# Shaping an antibody against PilT

The surface this antibody covers on PilT, a bacterial type IV pilus twitching motility protein, is mostly helical. It mixes charged side chains with hydrophobic ones and is bordered by short loops. All structures and outcomes here come from computer prediction, and none from experiment.

Target sequence: MQLSFVLQAVITQSLLPRIGGGRVPAVEVMVVTPAIRALIREDKVHQIYSAIQAGGKYGMQTMNMSLASLYLKRLITIEDAMRRSPDPNELSELIARQQMQAPARKGF

Starting antibody Fv: VH: QVQLVQSGAEVRKPGASVTVSCKTSGYTFTDYWMVWVRQAPGQGLEWMGVISSNSGNAYFAQKFKGRVTLTRDTSTSTVFMELSSLRSDDTAIYYCARDLLPIKSSPLIFSLGFWGQGTLVTVSS VL: DIVMTQSPLSLPVTPGEAASISCRSSQSVLDPDGKSLLDWYLQKPGQSPQLLIYLASKRHTGVPHRFSGSGSGTEFTLKISRVEAEDVGVYYCMQNLQQITFGQGTKVEIK

Structure prediction before any mutation:
Amino acid sequence: MQLSFVLQAVITQSLLPRIGGGRVPAVEVMVVTPAIRALIREDKVHQIYSAIQAGGKYGMQTMNMSLASLYLKRLITIEDAMRRSPDPNELSELIARQQMQAPARKGF
Amino acid sequence: QVQLVQSGAEVRKPGASVTVSCKTSGYTFTDYWMVWVRQAPGQGLEWMGVISSNSGNAYFAQKFKGRVTLTRDTSTSTVFMELSSLRSDDTAIYYCARDLLPIKSSPLIFSLGFWGQGTLVTVSS
Amino acid sequence: DIVMTQSPLSLPVTPGEAASISCRSSQSVLDPDGKSLLDWYLQKPGQSPQLLIYLASKRHTGVPHRFSGSGSGTEFTLKISRVEAEDVGVYYCMQNLQQITFGQGTKVEIK
């Protein structure tokens, strides 16, 4: 069975309460590059996660990257972000990196 | 009971380096951010940097970038602050402090709920 | 960097009187949730600093109710309803929205 030959992308969604009402999606996106295709074939799951984190230029992002972005854009609360996070420590560090290094501007 | 016990006073000459340790007990070491703050004689408080005891990642005040290094040793539950290229105006009491809340619980406030006793570092020729 | 400006810098008080300390930030310290990331610390003579108030208004465990914090965004106040002799020391505000910065300190002493 050669799933690695046919798979183009995997998208995972989590819906969160939006500040001010309604819902907003947090989305993990894996685009199957040649590197990721090889990792799938070799069953190297942990290395796939790192490839997603590094794959921003291909439109890839982890769930935590999406949650951090929604929080910094004032779309979700930190409590909801942490509740939906697959790794709350990593989410905390992503947000802290932005706050400790970024100047105060509307470009959250 | 949360305790932060710092290493003893240090005397250094300009251009040297110093390392201050902060040994912790009474809580899960890897669950919290650790912050370093200093106070020159007769002066106010000045933030130096913060380290995650979980990951070891550290972030620094712009003033100290390139001169300060923060590390931790999970096997001894200890954080370390090294300040290099010392100048006479680095004479201060150096404090470690633990964040009030765990990293994963509500990570966006660095409210310094627990403080070490301070370490005097004197830089003189 | 967010500059924190305290006033007054020196505050002589008579025991039993109220005291009020102001802290102004050069820009908003509101996080994306709308919480004000503003703390108050007391450093008693010869001691390490201690946390009094966090999130602008929440008292830390063990802090007497005579201490109260108020304000939002850029302007904050610490009030001591009835000053006691043990309240002498230097009070600092601190923001933790970004690169942490402290106010200059307000020295409270008995006159």
């Amino acid at each position: 069975m050669q799933l690695s030959f046919v798979l183009q992308a995997v998208i995972t969604q989590s819906l969160l309460p939006r500040i001010g009402g309604g819902r907003v999606p947090a989305v993990e996106v894996m685009v199957v590059t040649p590197a990721i295709r090889a990792l799938i074939r070799e069953d190297k799951v942990h290395q796939i996660y790192s490839a997603i984190q590094a794959g921003g230029k291909y439109g890839m992002q982890t769930m935590n990257m999406s949650l951090a972005s929604l929080y910094l854009k004032r779309l979700i609360t930190i409590e909801d972000a942490m509740r939906r996070s697959p790794d709350p420590n990593e989410l905390s560090e992503l947000i802290a990196r932005q706050q400790m290094q970024a100047p105060a501007r509307k470009g959250f | 009971q949360v305790q932060l016990v710092q290493s003893g006073a240090e005397v250094r000459k300009p251009g040297a380096s110093v390392t201050v340790s902060c040994k912790t007990s009474g809580y899960t070491f890897t669950d919290y951010w650790m912050v370093w703050v200093r106070q020159a004689p007769g002066q106010g408080l000045e933030w130096m940097g913060v380290i995650s005891s979980n990951s070891g990642n550290a972030y620094f005040a712009q003033k100290f970038k390139g001169r300060v290094t923060l590390t931790r040793d999970t096997s001894t539950s200890t954080v370390f602050m090294e300040l290099s290229s010392l100048r006479s105006d680095d004479t201060a009491i150096y404090y470690c402090a633990r964040d009030l809340l765990p990293i994963k619980s509500s990570p966006l406030i660095f409210s310094l709920g627990f403080w070490g006793q301070g370490t005097l570092v004197t830089v003189s020729s | 960097d967010i500059v924190m400006t305290q006033s007054p810098l020196s505050l002589p008080v008579t025991p039993g009187e109220a005291a009020s300390i102001s802290c102004r930030s050069s820009q908003s310290v509101l996080d994306p949730d709308g919480k004000s990331l503003l703390d108050w610390y007391l450093q008693k003579p010869g001691q390490s600093p201690q946390l009094l108030i966090y999130l602008a208004s929440k008292r830390h465990t063990g802090v007497p109710h005579r201490f109260s914090g108020s304000g939002s965004g850029t302007e904050f106040t610490l009030k001591i309803s009835r000053v006691e002799a043990e309240d002498v020391g230097v009070y600092y505000c601190m923001q933790n929205l970004q690169q942490i910065t402290f106010g200059q300190g307000t020295k409270v002493e008995i006159k």

Residues are numbered sequentially along each chain, without an antibody numbering scheme. Each design is compared with the baseline, the best design up to that point.

## Around target Glu93 and Met100

What happens if heavy-chain Tyr59Gln in CDR-H2 is paired with light-chain Asp33Val in CDR-L1?

Prediction: The design ranks lower, so the baseline stands. Gln59, like the tyrosine, rests against target Arg97 and Met100, but has no aromatic ring. Val33 still touches target Thr77 and removes a negative charge near Glu79, yet loses the hydrogen bond to the Ile78 backbone. Either mutation could be responsible.

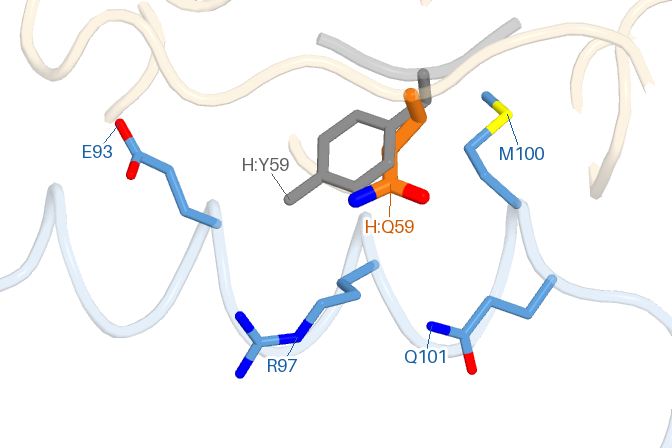
Heavy-chain Tyr59Gln, old side chain in gray and new in orange, with target Glu93, Arg97, Met100 and Gln101 in blue. In every panel, a dashed line is a polar contact in that particular model; the discussion ignores those that don't recur across predictions.

How does light-chain Gln99Gly in CDR-L3 fare?

Prediction: It ranks higher and becomes the baseline. The glutamine hydrogen-bonds to the backbone of target Met100, whereas the glycine makes a backbone-to-backbone bond with target Gln99. Heavy-chain Val50 now meets Met100, light-chain Leu30 gains a backbone bond to target Arg74, and light-chain Asp33 no longer lies close to target Glu79. Removing the side chain may let the two backbones approach and the interface settle.

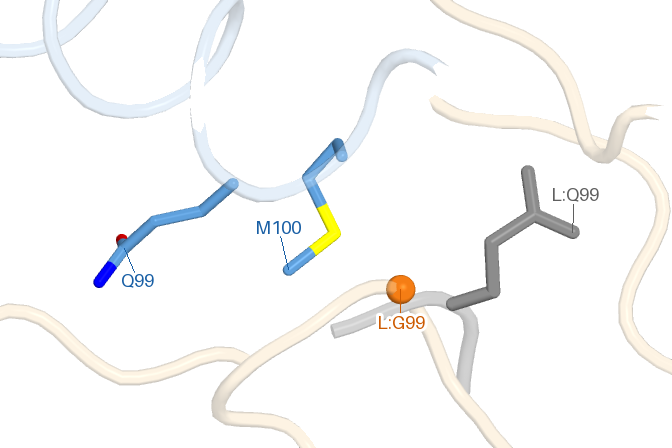
Light-chain Gln99Gly with target Gln99 and Met100.

What about heavy-chain Ser52Thr in CDR-H2 with Lys104Glu in CDR-H3?

Prediction: This pair ranks lower and is dropped. Ser52 hydrogen-bonds to target Glu93, but threonine, despite its hydroxyl, finds no stable contact. Lys104 lies against target Pro88, while glutamate only grazes Met82, Pro88 and Asn89. Heavy-chain Pro107 gains contact with target Ile78, but Ile103 loses its backbone bond to target Ser92. The lost hydrogen bonds are a plausible cause.

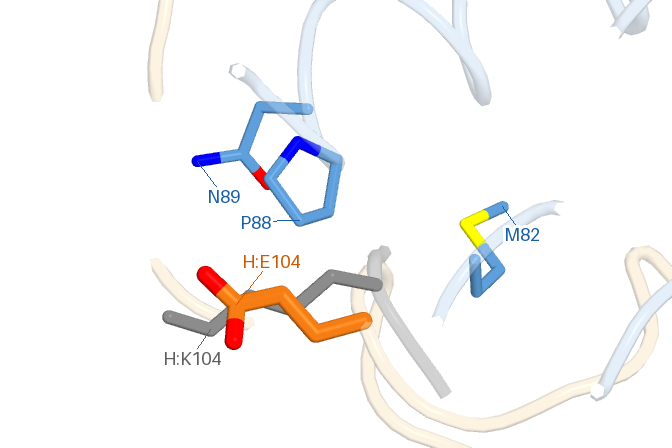
Heavy-chain Lys104Glu with target Met82, Pro88 and Asn89.

Suppose CDR-H2 takes heavy-chain Val50Ile and Ser52Asp?

Prediction: The result ranks lower, leaving the baseline unchanged. Isoleucine keeps valine's contact with target Met100. Aspartate replaces serine's hydrogen bond with a negative charge beside target Glu93. That repulsion is the likelier culprit, and it may outweigh new contacts from heavy-chain Tyr59 to Glu93 and Phe110 to target Ala96.

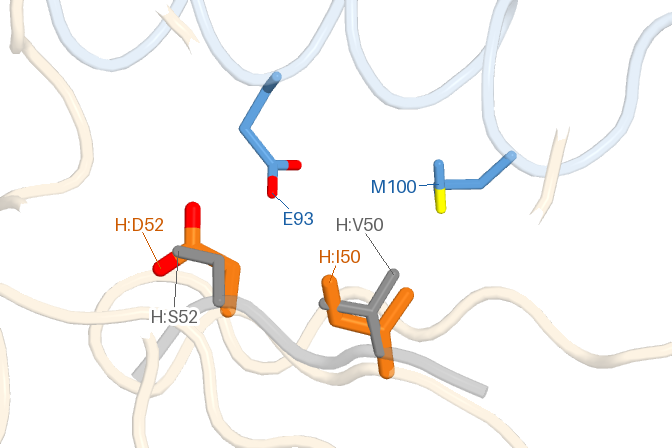
Heavy-chain Ser52Asp and Val50Ile with target Glu93 and Met100.

## Around target Arg74 and Asn89

Where does light-chain Pro32Asn in CDR-L1 land?

Prediction: It ranks about level with the baseline and is not kept. Proline sits against target Tyr71 and Arg74. Asparagine does too, adding hydrogen bonds to Arg74 and the Tyr71 backbone. Other contacts also form, but light-chain Leu30 and Asp31 lose their backbone bonds to Arg74, so gains and losses may cancel.

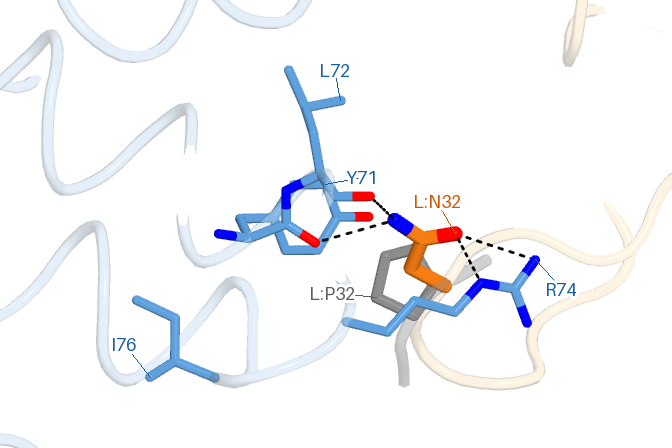
Light-chain Pro32Asn with target Tyr71, Leu72, Arg74 and Ile76.

What comes of heavy-chain Asn54Arg in CDR-H2 with Ile109Thr in CDR-H3?

Prediction: Together they rank higher, and both enter the baseline. Asn54 only brushes target Asn89, whereas the longer arginine lies against it. Position 109 has no lasting target contact before or after, though neighboring heavy-chain Phe110 now reaches target Ala96. Arginine's reach may help, or threonine may subtly reshape the loop; this design cannot separate the two.

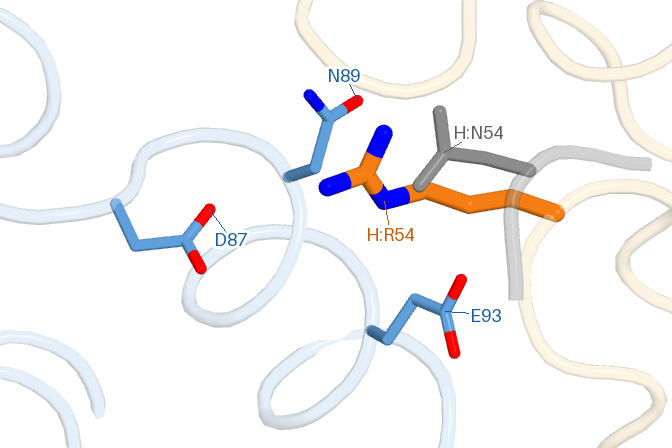
Heavy-chain Asn54Arg with target Asp87, Asn89 and Glu93.

And heavy-chain Lys104Asn with light-chain Leu30Val in CDR-L1?

Prediction: The ranking barely moves, and neither is adopted. Asparagine retains lysine's contacts with target Pro88 and Asn89, suggesting that a positive charge is optional here. Val30 keeps the backbone bond to target Arg74. Heavy-chain Leu108 loses touch with target Met82.

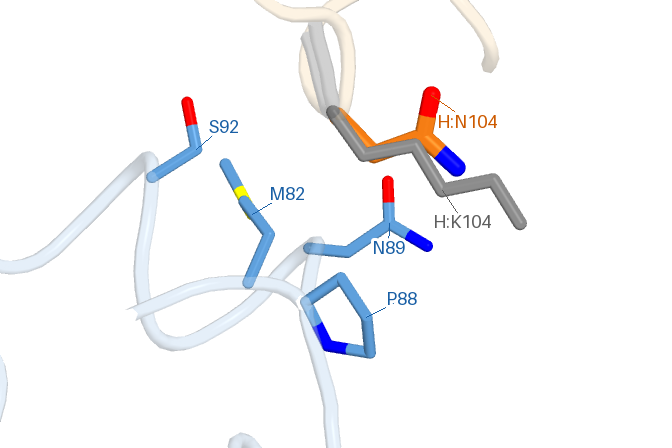
Heavy-chain Lys104Asn with target Met82, Pro88, Asn89 and Ser92.

What if heavy-chain Lys104Asn comes with Pro107Ile, also in CDR-H3?

Prediction: The design ranks about the same, so the baseline holds. Asn104 again covers target Pro88 and Asn89. Pro107 only skims target Ile78, and isoleucine makes no steady contact, so little seems to be at stake. Heavy-chain Leu108 trades target Met82 for Tyr71.

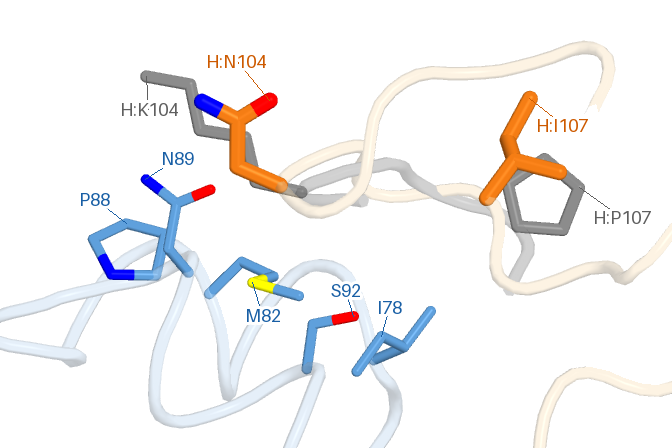
Heavy-chain Lys104Asn and Pro107Ile with target Ile78, Met82, Pro88, Asn89 and Ser92.

How does light-chain Leu30Val do alone?

Prediction: It ranks alongside the baseline and is set aside. The bond to target Arg74 uses the antibody's backbone, which probably explains why either side chain serves. Heavy-chain Leu108 again leaves target Met82.

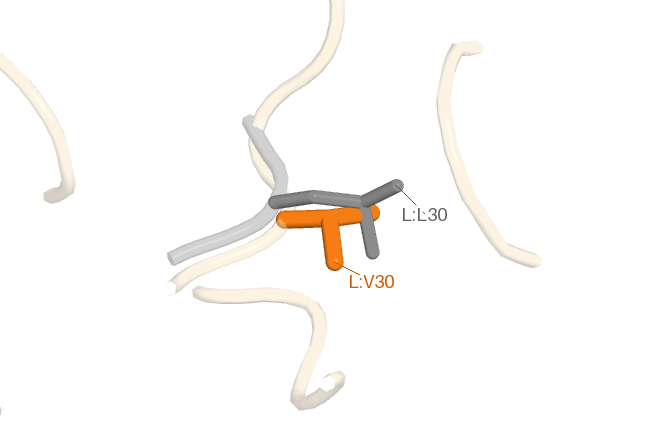
Light-chain Leu30Val, with no target residue near enough to draw.

## Across the heavy-chain loops and CDR-L1

What follows from heavy-chain Ser52Gly with light-chain Asp33Thr?

Prediction: This design ranks far lower and is discarded. Glycine has no hydroxyl to offer target Glu93 and scarcely contacts it. Asp33 lies against target Thr77 and Ile78 and bonds to the Ile78 backbone; threonine gives all this up and touches Tyr71 instead. A backbone bond to target Arg74 also passes from light-chain Leu30 to Pro32. Loosening both chains' polar anchors at once may explain the size of the drop.

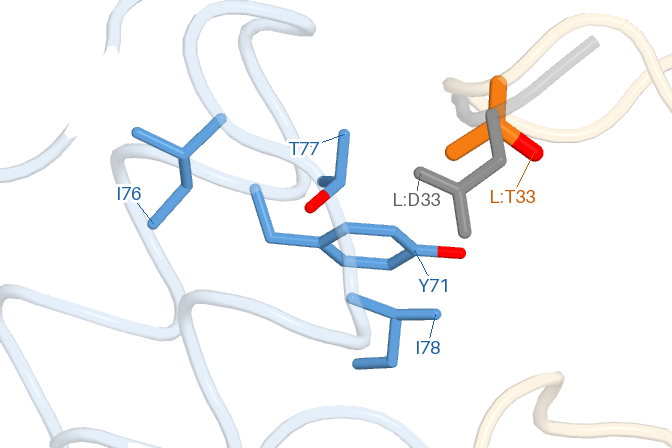
Light-chain Asp33Thr with target Tyr71, Ile76, Thr77 and Ile78.

What does heavy-chain Met34Ile in CDR-H1 do?

Prediction: The rank is essentially unchanged, and the baseline stays. Neither hydrophobic side chain makes steady contact with PilT. Heavy-chain Leu108 loses target Met82 at no evident cost.

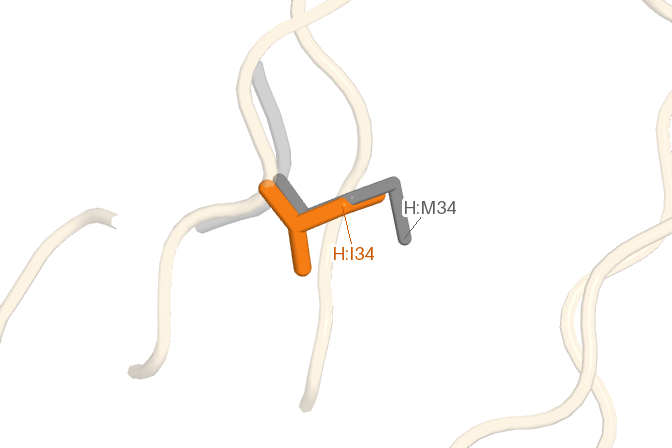
Heavy-chain Met34Ile, with no target residue near enough to draw.

How about heavy-chain Leu101Phe in CDR-H3?

Prediction: It ranks about even and is not carried forward. Neither leucine nor the larger ring engages the target, so the added bulk apparently has nothing on PilT to cover.

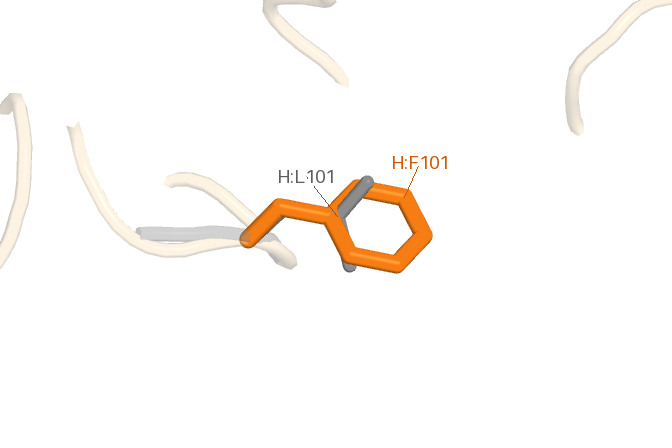
Heavy-chain Leu101Phe, with no target residue near enough to draw.

Where do heavy-chain Asn57Ser in CDR-H2 and Ser106Arg in CDR-H3 leave the design?

Prediction: It ranks much as the baseline does, and both are left out. Ser57 loses asparagine's hydrogen bond to target Glu93 and only grazes that residue. Ser106 brushes target Ile78 and Glu79, but arginine forms no steady contact despite its opposite charge to Glu79. The contact between heavy-chain Leu108 and target Met82 also goes. Evidently not every bond to Glu93 is essential.

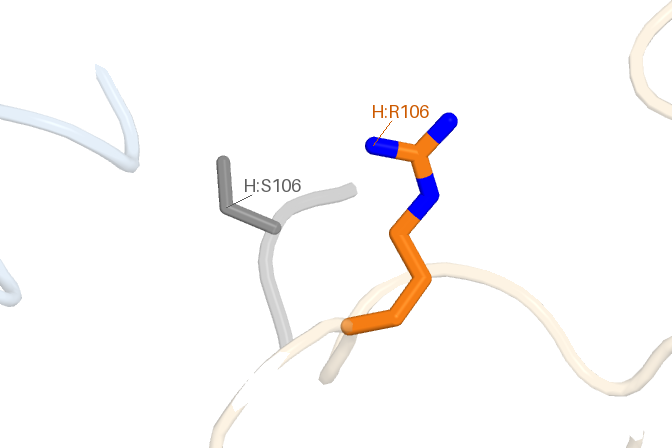
Heavy-chain Ser106Arg, with the old binder laid onto the new pose and no target residue near enough to draw.

What is the effect of heavy-chain Asp99Gly in CDR-H3?

Prediction: There is no clear change in rank, so the baseline remains. Neither residue holds a target contact. Heavy-chain Leu108 once more loses target Met82, a contact that looks marginal given how many level designs lack it.

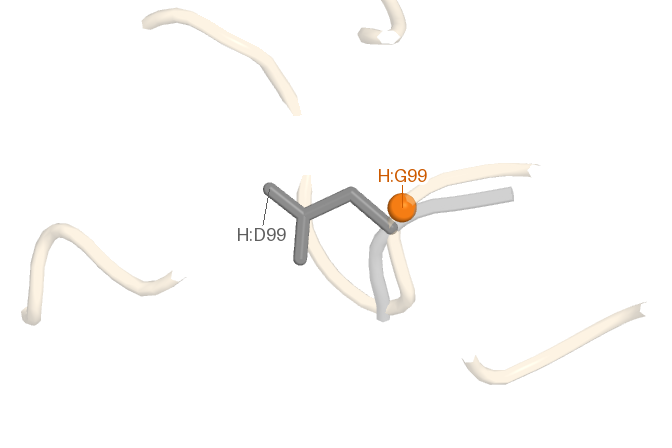
Heavy-chain Asp99Gly, with no target residue near enough to draw.

## The whole interface

The best design carries light-chain Gln99Gly and heavy-chain Asn54Arg and Ile109Thr. It ranks far higher than the starting antibody, although its predicted interface is only moderately confident.

Final sequence: VH: QVQLVQSGAEVRKPGASVTVSCKTSGYTFTDYWMVWVRQAPGQGLEWMGVISSRSGNAYFAQKFKGRVTLTRDTSTSTVFMELSSLRSDDTAIYYCARDLLPIKSSPLTFSLGFWGQGTLVTVSS VL: DIVMTQSPLSLPVTPGEAASISCRSSQSVLDPDGKSLLDWYLQKPGQSPQLLIYLASKRHTGVPHRFSGSGSGTEFTLKISRVEAEDVGVYYCMQNLQGITFGQGTKVEIK

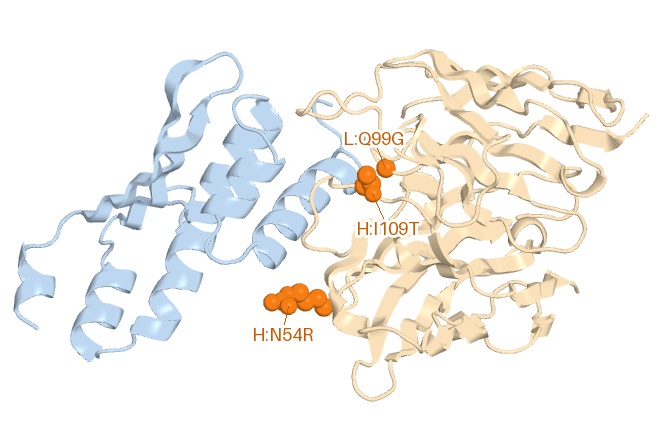
The final complex, target in pale blue and antibody in pale orange, with side chains that differ from the start as orange spheres.

What does PilT want from a binder? The predictions favor neutral hydrogen-bond donors around target Glu93, supplied by heavy-chain Ser52, Ser55 and Asn57, with position 57 appearing more forgiving than 52. Hydrophobic and aromatic heavy-chain residues cover the rest of the helical face: Trp47, Val50, Tyr59 and Phe110 at target Met100, Trp33 and Phe110 at Ala96, and Leu108 at Ile78 and Ile95.

At the edges, they favor glycine at light-chain position 99, bonded to the backbone of target Gln99, and aspartate at light-chain 33, bonded to that of target Ile78. Antibody backbone also holds target Arg74 and Ser92. Heavy-chain Arg54 against target Asn89 is favored in combination with Thr109.

The predictions argue against placing a negative charge beside target Glu93, and against replacing heavy-chain Ser52 or light-chain Asp33. Every design that changes either ranks lower, although each also carries a second mutation.